Redesigning a minibinder against an ArpU family regulator

The target was an ArpU family phage transcriptional regulator from Terribacillus.

Target sequence: MLEYISKADRKIVRKSVEDLFERYRMAKFLGKAEEEFKPLIDAIYRLPEVEKKLVVAKYLSNESEYLADYQVYSYHFDPPISQVTYTKIRDRAFLKLALIFNLCPELDLLGEKGNV

Starting binder sequence: NSKKSKKRFEKMKKTHTKEELFKHELEDIKNIKDSMAETKKYLAKDIKKAKNAKSKEEKKFYSKLAKKDIKRLKNLGEELKDNKKYLKEVLKMK

The predicted pose of the binder on its target:
């Protein structure tokens, strides 16, 4: 799945999904419109366990605002995972979220231009 | 984090050779430094967004993010210091 998506496109996906999380965090900070993010929370909790653990630890937990990627893959996985494995898991989760919320409509995230 | 970092290092000493520990600590130091560089980039972005914010609310949000980036850098700096100490300890083994 990820192998047909270029590094440049994966970067765009990452930025788009992280921007969505920034909007969620701002809404929480302001105490406004948090209900609009219920679909995002529901989608995250339906992810496979490894992807969910990563996203919850890095992007949702109260602690997440203090964590770098290194701290997540070193301390929030038992056993710890490598940076490469962490990046693959994150990119898989982010691809799913970008598809669900149509965050990158200009990109061929389903590989349809290559074949149906 | 110093407690978690120490616990992880002690666990690895039980299951790894000196050469494996040395390579692992060098990689951890590299990853910590890379994370610090990334966090400095986010800090600069958050400061710029706070300066350019159109509302007091947005300014408060990005100012808070900048403060958290600074705290993250402090925590990473402490981990870097600890891992440099672990590397020295590994060099003394056997």
């Amino acid at each position: 799945m990820l192998e047909y998506i270029s590094k440049a496109d994966r970067k765009i996906v990452r930025k788009s999904v992280e921007d969505l999380f920034e909007r969620y965090r701002m809404a929480k900070f302001l105490g406004k419109a948090e209900e609009e993010f219920k679909p995002l929370i529901d989608a995250i909790y339906r992810l496979p366990e490894v992807e969910k653990k990563l996203v919850v630890a890095k992007y949702l937990s109260n602690e997440s605002e203090y964590l770098a990627d290194y701290q997540v893959y070193s301390y929030h996985f038992d056993p710890p995972i490598s940076q490469v494995t962490y990046t693959k898991i994150r990119d898989r989760a982010f691809l799913k979220l970008a598809l669900i919320f149509n965050l990158c409509p200009e990109l061929d995230l389903l590989g349809e231009k290559g074949n149906v | 984090n110093s407690k978690k970092s120490k616990k992880r290092f002690e666990k690895m000493k039980k299951t790894h050779t000196k050469e494996e520990l040395f390579k692992h600590e060098l990689e951890d130091i590299k990853n910590i430094k890379d994370s610090m560089a990334e966090t400095k980039k986010y800090l600069a972005k958050d400061i710029k967004k706070a300066k350019n914010a159109k509302s007091k609310e947005e300014k408060k949000f990005y100012s808070k993010l900048a403060k958290k980036d600074i705290k993250r850098l402090k925590n990473l700096g402490e981990e870097l210091k600890d891992n440099k100490k672990y590397l020295k300890e590994v060099l003394k083994m056997k």

All structures and binding outcomes here were computed, with no experimental measurements behind them.

Round 1 compared K11R+E79I with the starting design, and the computed outcome was positive for binding. In binder helix 1, Lys11 had made no lasting contact, whereas Arg11 formed a salt bridge with target Asp78. In helix 3, Ile79 gave up the hydrogen bond from Glu79 to target Tyr75 but lay against both that ring and target Gln71. Either the new charge pair or the more hydrophobic contact could have helped. Both substitutions were carried forward in the current lead.

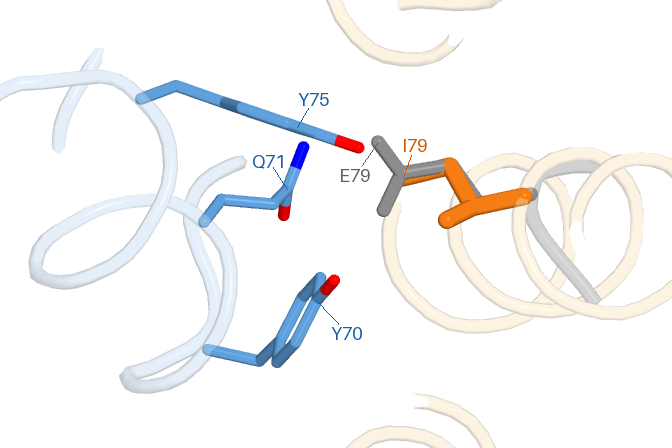
E79I, with the old side chain in gray, the new one in orange, and target Tyr70, Gln71 and Tyr75 in blue. Dashes in these pictures mark polar contacts in a single prediction; the text counts only contacts that most of the models share.

When introduced in round 2, I32Q impaired predicted binding. Ile32, in binder helix 2, had rested against target Tyr70, while Gln32 only grazed it. A branched hydrocarbon probably suited that aromatic ring better than a polar amide did, and Ile32 stayed.

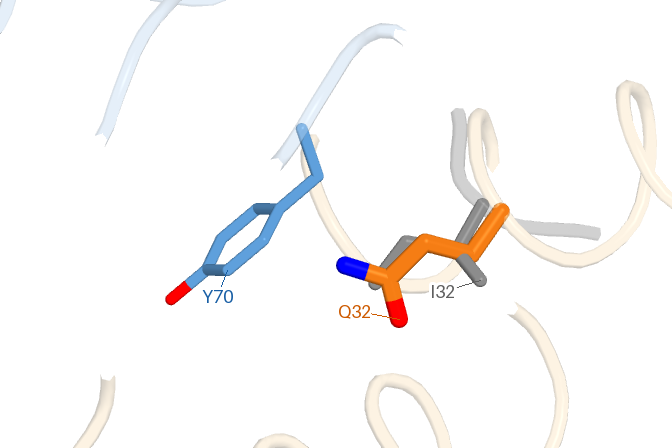
I32Q beside target Tyr70, with the old binder laid onto the new pose.

With N1Y, in round 3, recognition of the target was predicted to continue essentially unaltered. Asn1, at the binder's tip, had hydrogen-bonded to target Gln71. Tyr1 kept that bond and leaned against target Gln71 and Tyr75, but binder Ile79 lost its own contact with Gln71. Gain and loss may have cancelled, and the substitution was not kept.

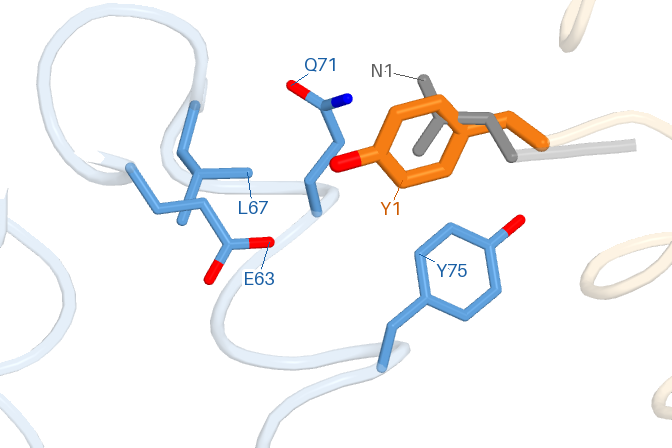
N1Y with target Glu63, Leu67, Gln71 and Tyr75.

In the R72H variant of round 4, the binder's modelled hold on the target was weaker. From helix 3, Arg72 had hydrogen-bonded to the backbone of target Glu65 and Leu67 while lying along Tyr66, Leu67 and Ala68. His72 stayed against this stretch and avoided the like charge of target Lys58, but bonded to the backbone of Tyr66 instead. Arginine's reach and spread of hydrogen-bond donors apparently outweighed that repulsion, and Arg72 was retained.

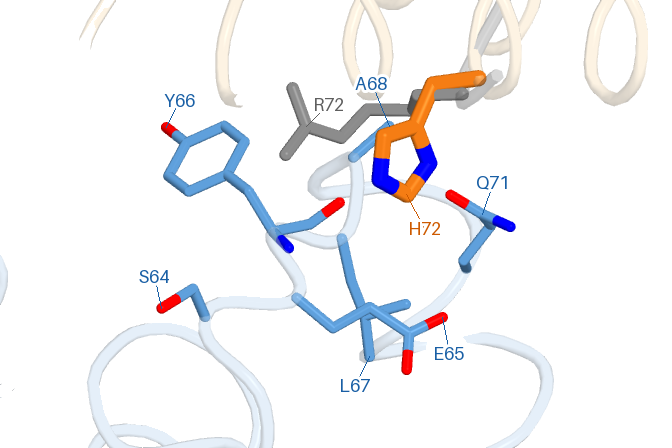
R72H with target Ser64 through Ala68 and Gln71.

Round 5 tested S35A, which came out behind the current lead in predicted binding. In binder helix 2, both Ser35 and Ala35 merely brushed target Ala68 and Tyr70, so the local contacts did not explain the result. Elsewhere, the hydrogen bond from binder Tyr42 to target Glu18 disappeared, which may have contributed. The alanine was dropped.

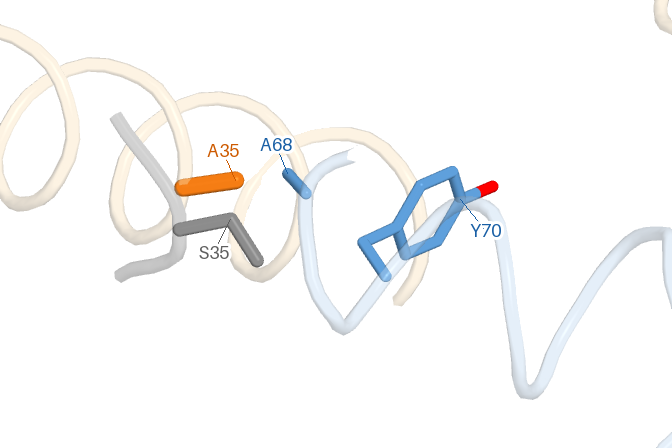
S35A with target Ala68 and Tyr70.

Round 6 assessed R72Y, and the variant was predicted to bind far less strongly than the current lead. Binder Arg72 had gripped the target backbone at Glu65 and Leu67. With Tyr72, the binder could not be placed reliably on the target, so no new contacts could be read. Loss of that grip was a plausible cause, and the current lead stood.

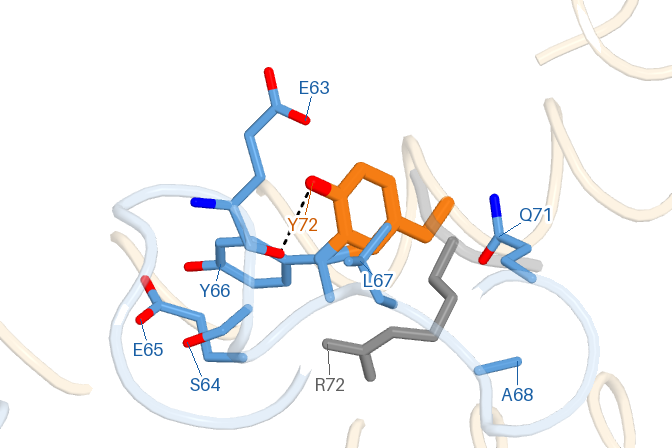
R72Y with target Glu63 through Ala68 and Gln71.

In round 7, L76M was computed against the current lead and proved negative for binding. Leu76, in binder helix 3, had sat against target Ala68, and Met76 did the same. The contacts offered no clear explanation, although a flexible methionine can cost more to hold in place than a branched leucine. Leu76 remained.

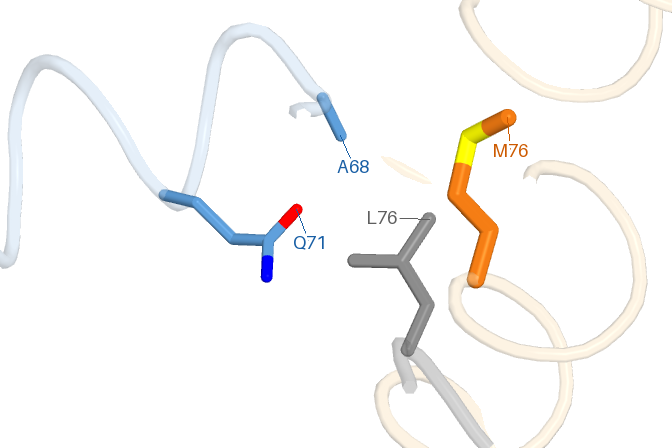
L76M with target Ala68 and Gln71.

Introducing R8W in round 8 greatly impaired predicted binding. Arg8, in binder helix 1, had lain against target Ser74. Trp8 found no stable partner, and binder Asn1 lost its hydrogen bond to target Gln71. The bulky indole may have been unable to settle against this edge of the site, and it was discarded.

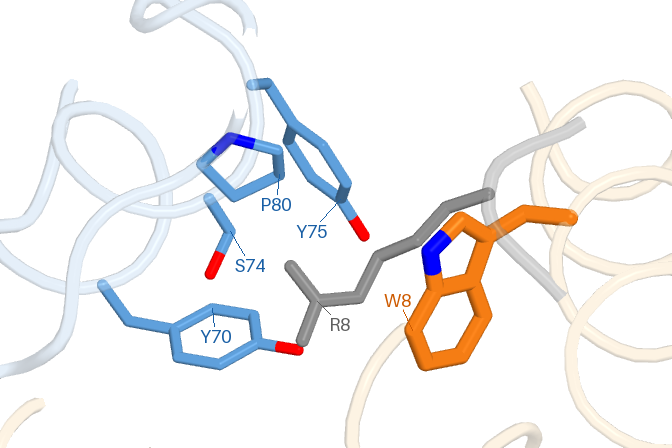
R8W with target Tyr70, Ser74, Tyr75 and Pro80.

With S35D, in round 9, recognition of the target was predicted to improve. Where binder Ser35 had only skimmed the surface, Asp35 hydrogen-bonded to the backbone of target Tyr70, and binder Asn31 gained a contact with target Gln83. A carboxylate is a good acceptor for a backbone amide, which seemingly outweighed the nearby negative charge of target Asp69. Alanine could have offered no such bond. S35D joined the current lead.

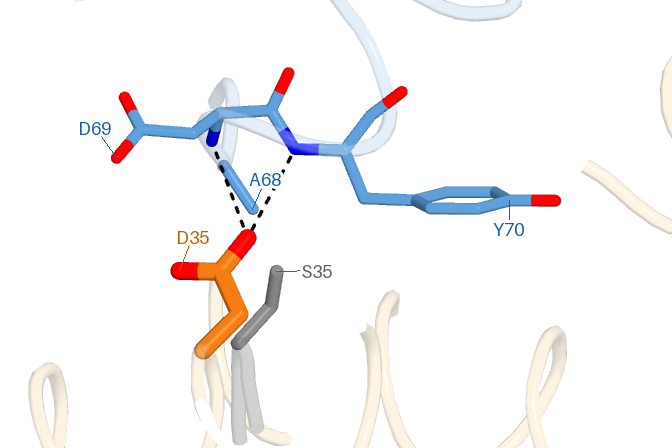
S35D with target Ala68, Asp69 and Tyr70.

In the Y42F+K60R variant of round 10, the binder's computed hold was weaker. Tyr42, in helix 2, had hydrogen-bonded to target Glu18, whereas Phe42, lacking the hydroxyl, made no persistent contact. In helix 3, Arg60 rested on target Phe29 just as Lys60 had. The missing hydroxyl was the likelier cause, but neither substitution was tried alone. Both were set aside.

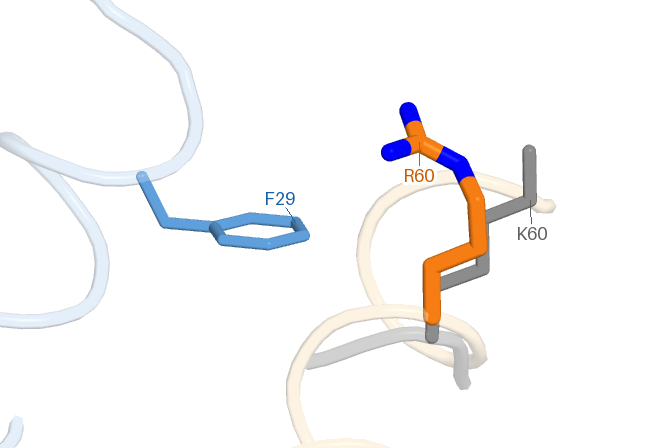
K60R beside target Phe29.

When R11N+I79M was tested in round 11, it came out far behind the current lead in predicted binding. The short, neutral Asn11 lost the salt bridge that binder Arg11 had made with target Asp78. Binder Met79 touched the same target residues as Ile79, namely Tyr70, Gln71 and Tyr75, though perhaps with a different fit. As in round 1, the effects of the two positions could not be separated. Arg11 and Ile79 stayed.

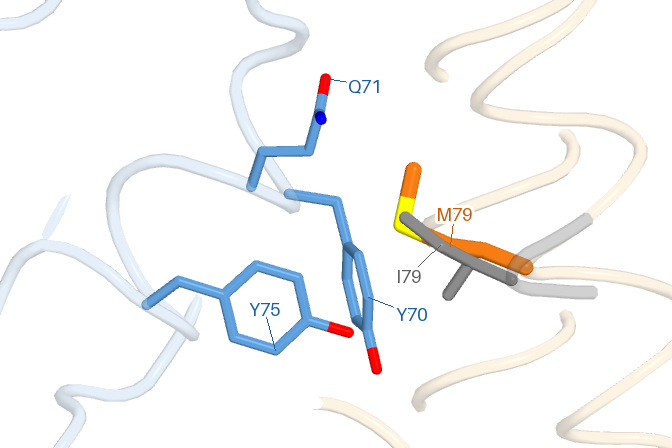
I79M with target Tyr70, Gln71 and Tyr75.

Round 12 assessed L65E, and this variant was predicted to bind more strongly than the current lead. Leu65, in binder helix 3, had no regular partner on the target, but the glutamate formed a salt bridge with target Arg25. Binder Asn75 also gained a hydrogen bond to the backbone of target Tyr66. Giving an idle position a complementary charge probably drove the gain, even though binder Lys68 now sat near the like charge of Arg25. L65E was carried forward.

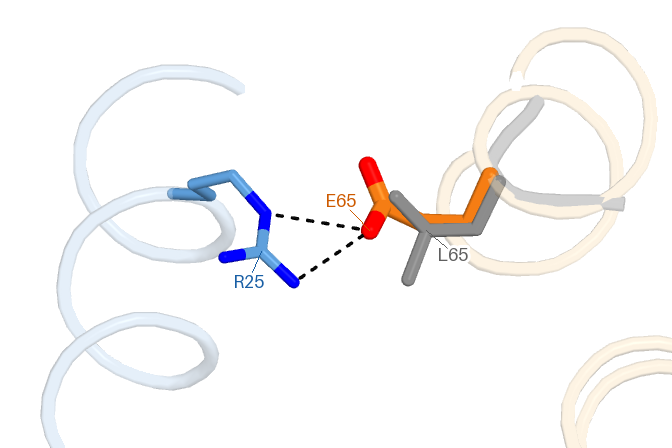
L65E beside target Arg25.

Round 13 computed R72Y again, now against the updated lead, and the outcome was negative for binding. Binder Tyr72 hydrogen-bonded to target Lys58 and lay along Tyr66, Leu67 and Ala68, but the arginine's bonds to the backbone of target Ser64, Glu65 and Leu67 were gone. Binder Asp35 also lost its bonds to the target backbone. As with histidine, a ring seemed a poor replacement for the guanidinium group, and Arg72 was kept.

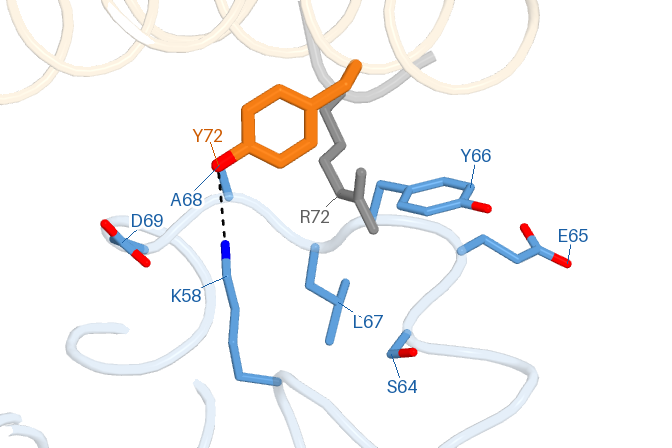
R72Y with target Lys58 and Ser64 through Asp69.

Introduced in round 14, K64Y had no appreciable effect on predicted binding. In binder helix 3, Lys64 and Tyr64 both leaned on target Phe29, and the tyrosine added a hydrogen bond to target Glu65. Binder Arg72, however, lost its close packing with that glutamate and came near target Lys58, possibly offsetting the new bond. Lys64 remained.

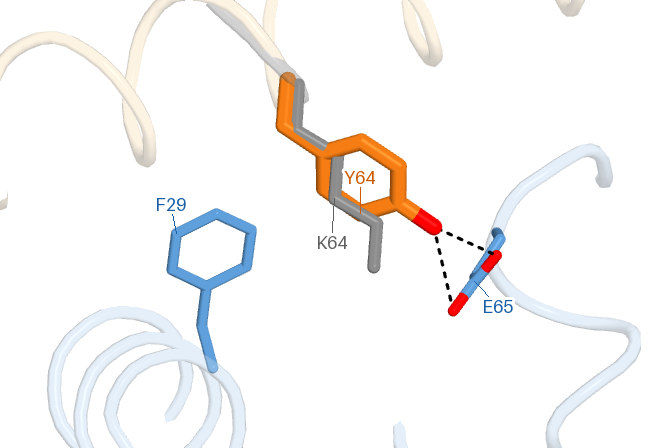
K64Y with target Phe29 and Glu65.

With R8Y, in round 15, recognition of the target was predicted to stay about the same. In the current lead, binder Arg8 hydrogen-bonded to target Tyr70, while Tyr8 instead nestled against target Ser74, Tyr75 and Pro80. Unlike tryptophan, the smaller ring found a resting place, which apparently made up for the lost bond. The substitution was not adopted.

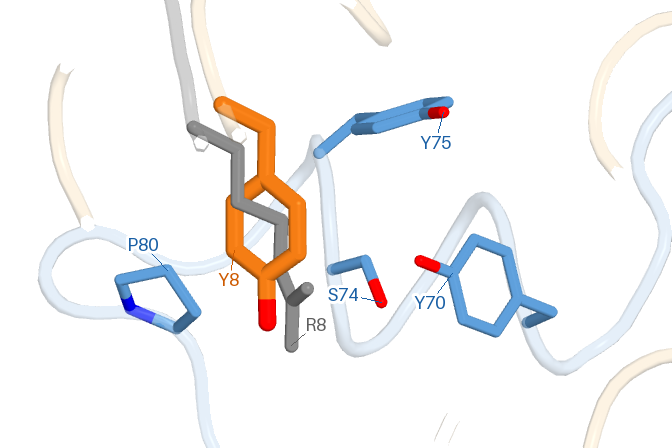
R8Y with target Tyr70, Ser74, Tyr75 and Pro80.

In the L91K variant of round 16, the binder's modelled hold was essentially unchanged. Neither Leu91 nor Lys91, late in helix 3, engaged the target consistently. The salt bridge from binder Arg11 to target Asp78 disappeared without evident cost, a reason for caution in crediting that bridge alone for rounds 1 and 11. Leu91 stayed.

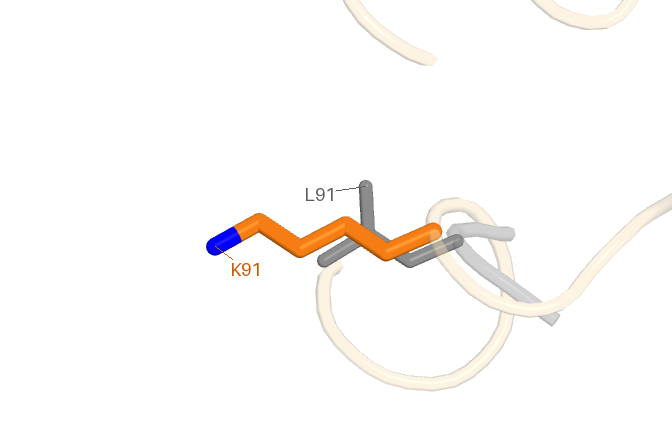
L91K, with no target residue close enough to be drawn.

The best design overall came from round 12 and carried K11R+S35D+L65E+E79I. It was predicted to bind far better than the starting design, and its interface was modelled with confidence.

Final binder sequence: NSKKSKKRFERMKKTHTKEELFKHELEDIKNIKDDMAETKKYLAKDIKKAKNAKSKEEKKFYSKEAKKDIKRLKNLGEILKDNKKYLKEVLKMK

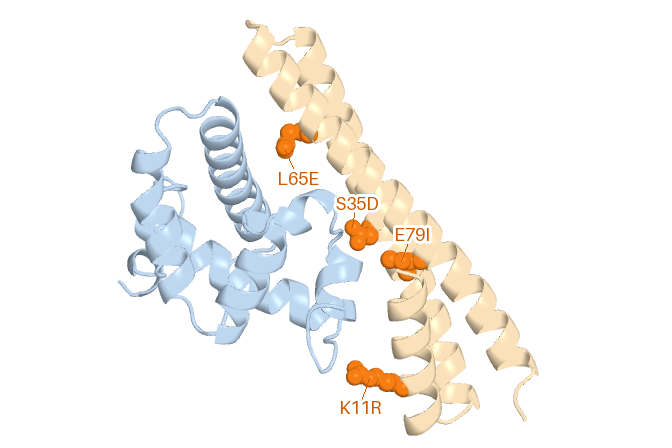
The whole final complex, with the target in pale blue, the binder in pale orange and the side chains that differ from the start as orange spheres.

Taken together, the predictions favored a binder that hydrogen-bonded to the target backbone between Ser64 and Tyr70. That meant a long donor, arginine, at binder position 72 and a short acceptor, aspartate, at position 35, each tolerated despite a like charge nearby. Around them, the predictions favored branched hydrophobic side chains, with binder Ile32 against target Tyr70 and binder Leu76 against target Ala68. Binder Ile79, beside target Tyr75, and binder Arg11, opposite target Asp78, were supported only as a pair.

Along the target helix bearing Glu18 and Arg25, the predictions favored complementary polar groups: a glutamate at binder position 65 for Arg25 and, less certainly, the hydroxyl of binder Tyr42 for Glu18. Binder Phe61 and Tyr62 covered the neighbouring surface around target Met26, although neither was varied.

The substitutions to avoid, by these predictions, were histidine or tyrosine at binder position 72, glutamine at 32, alanine at 35, methionine at 76 and tryptophan at 8. Tyrosine at 1, 8 or 64 was tolerated but brought no gain, so new contacts alone were not enough. The single substitutions that improved predicted binding each gave a little-used position a specific polar partner on the target.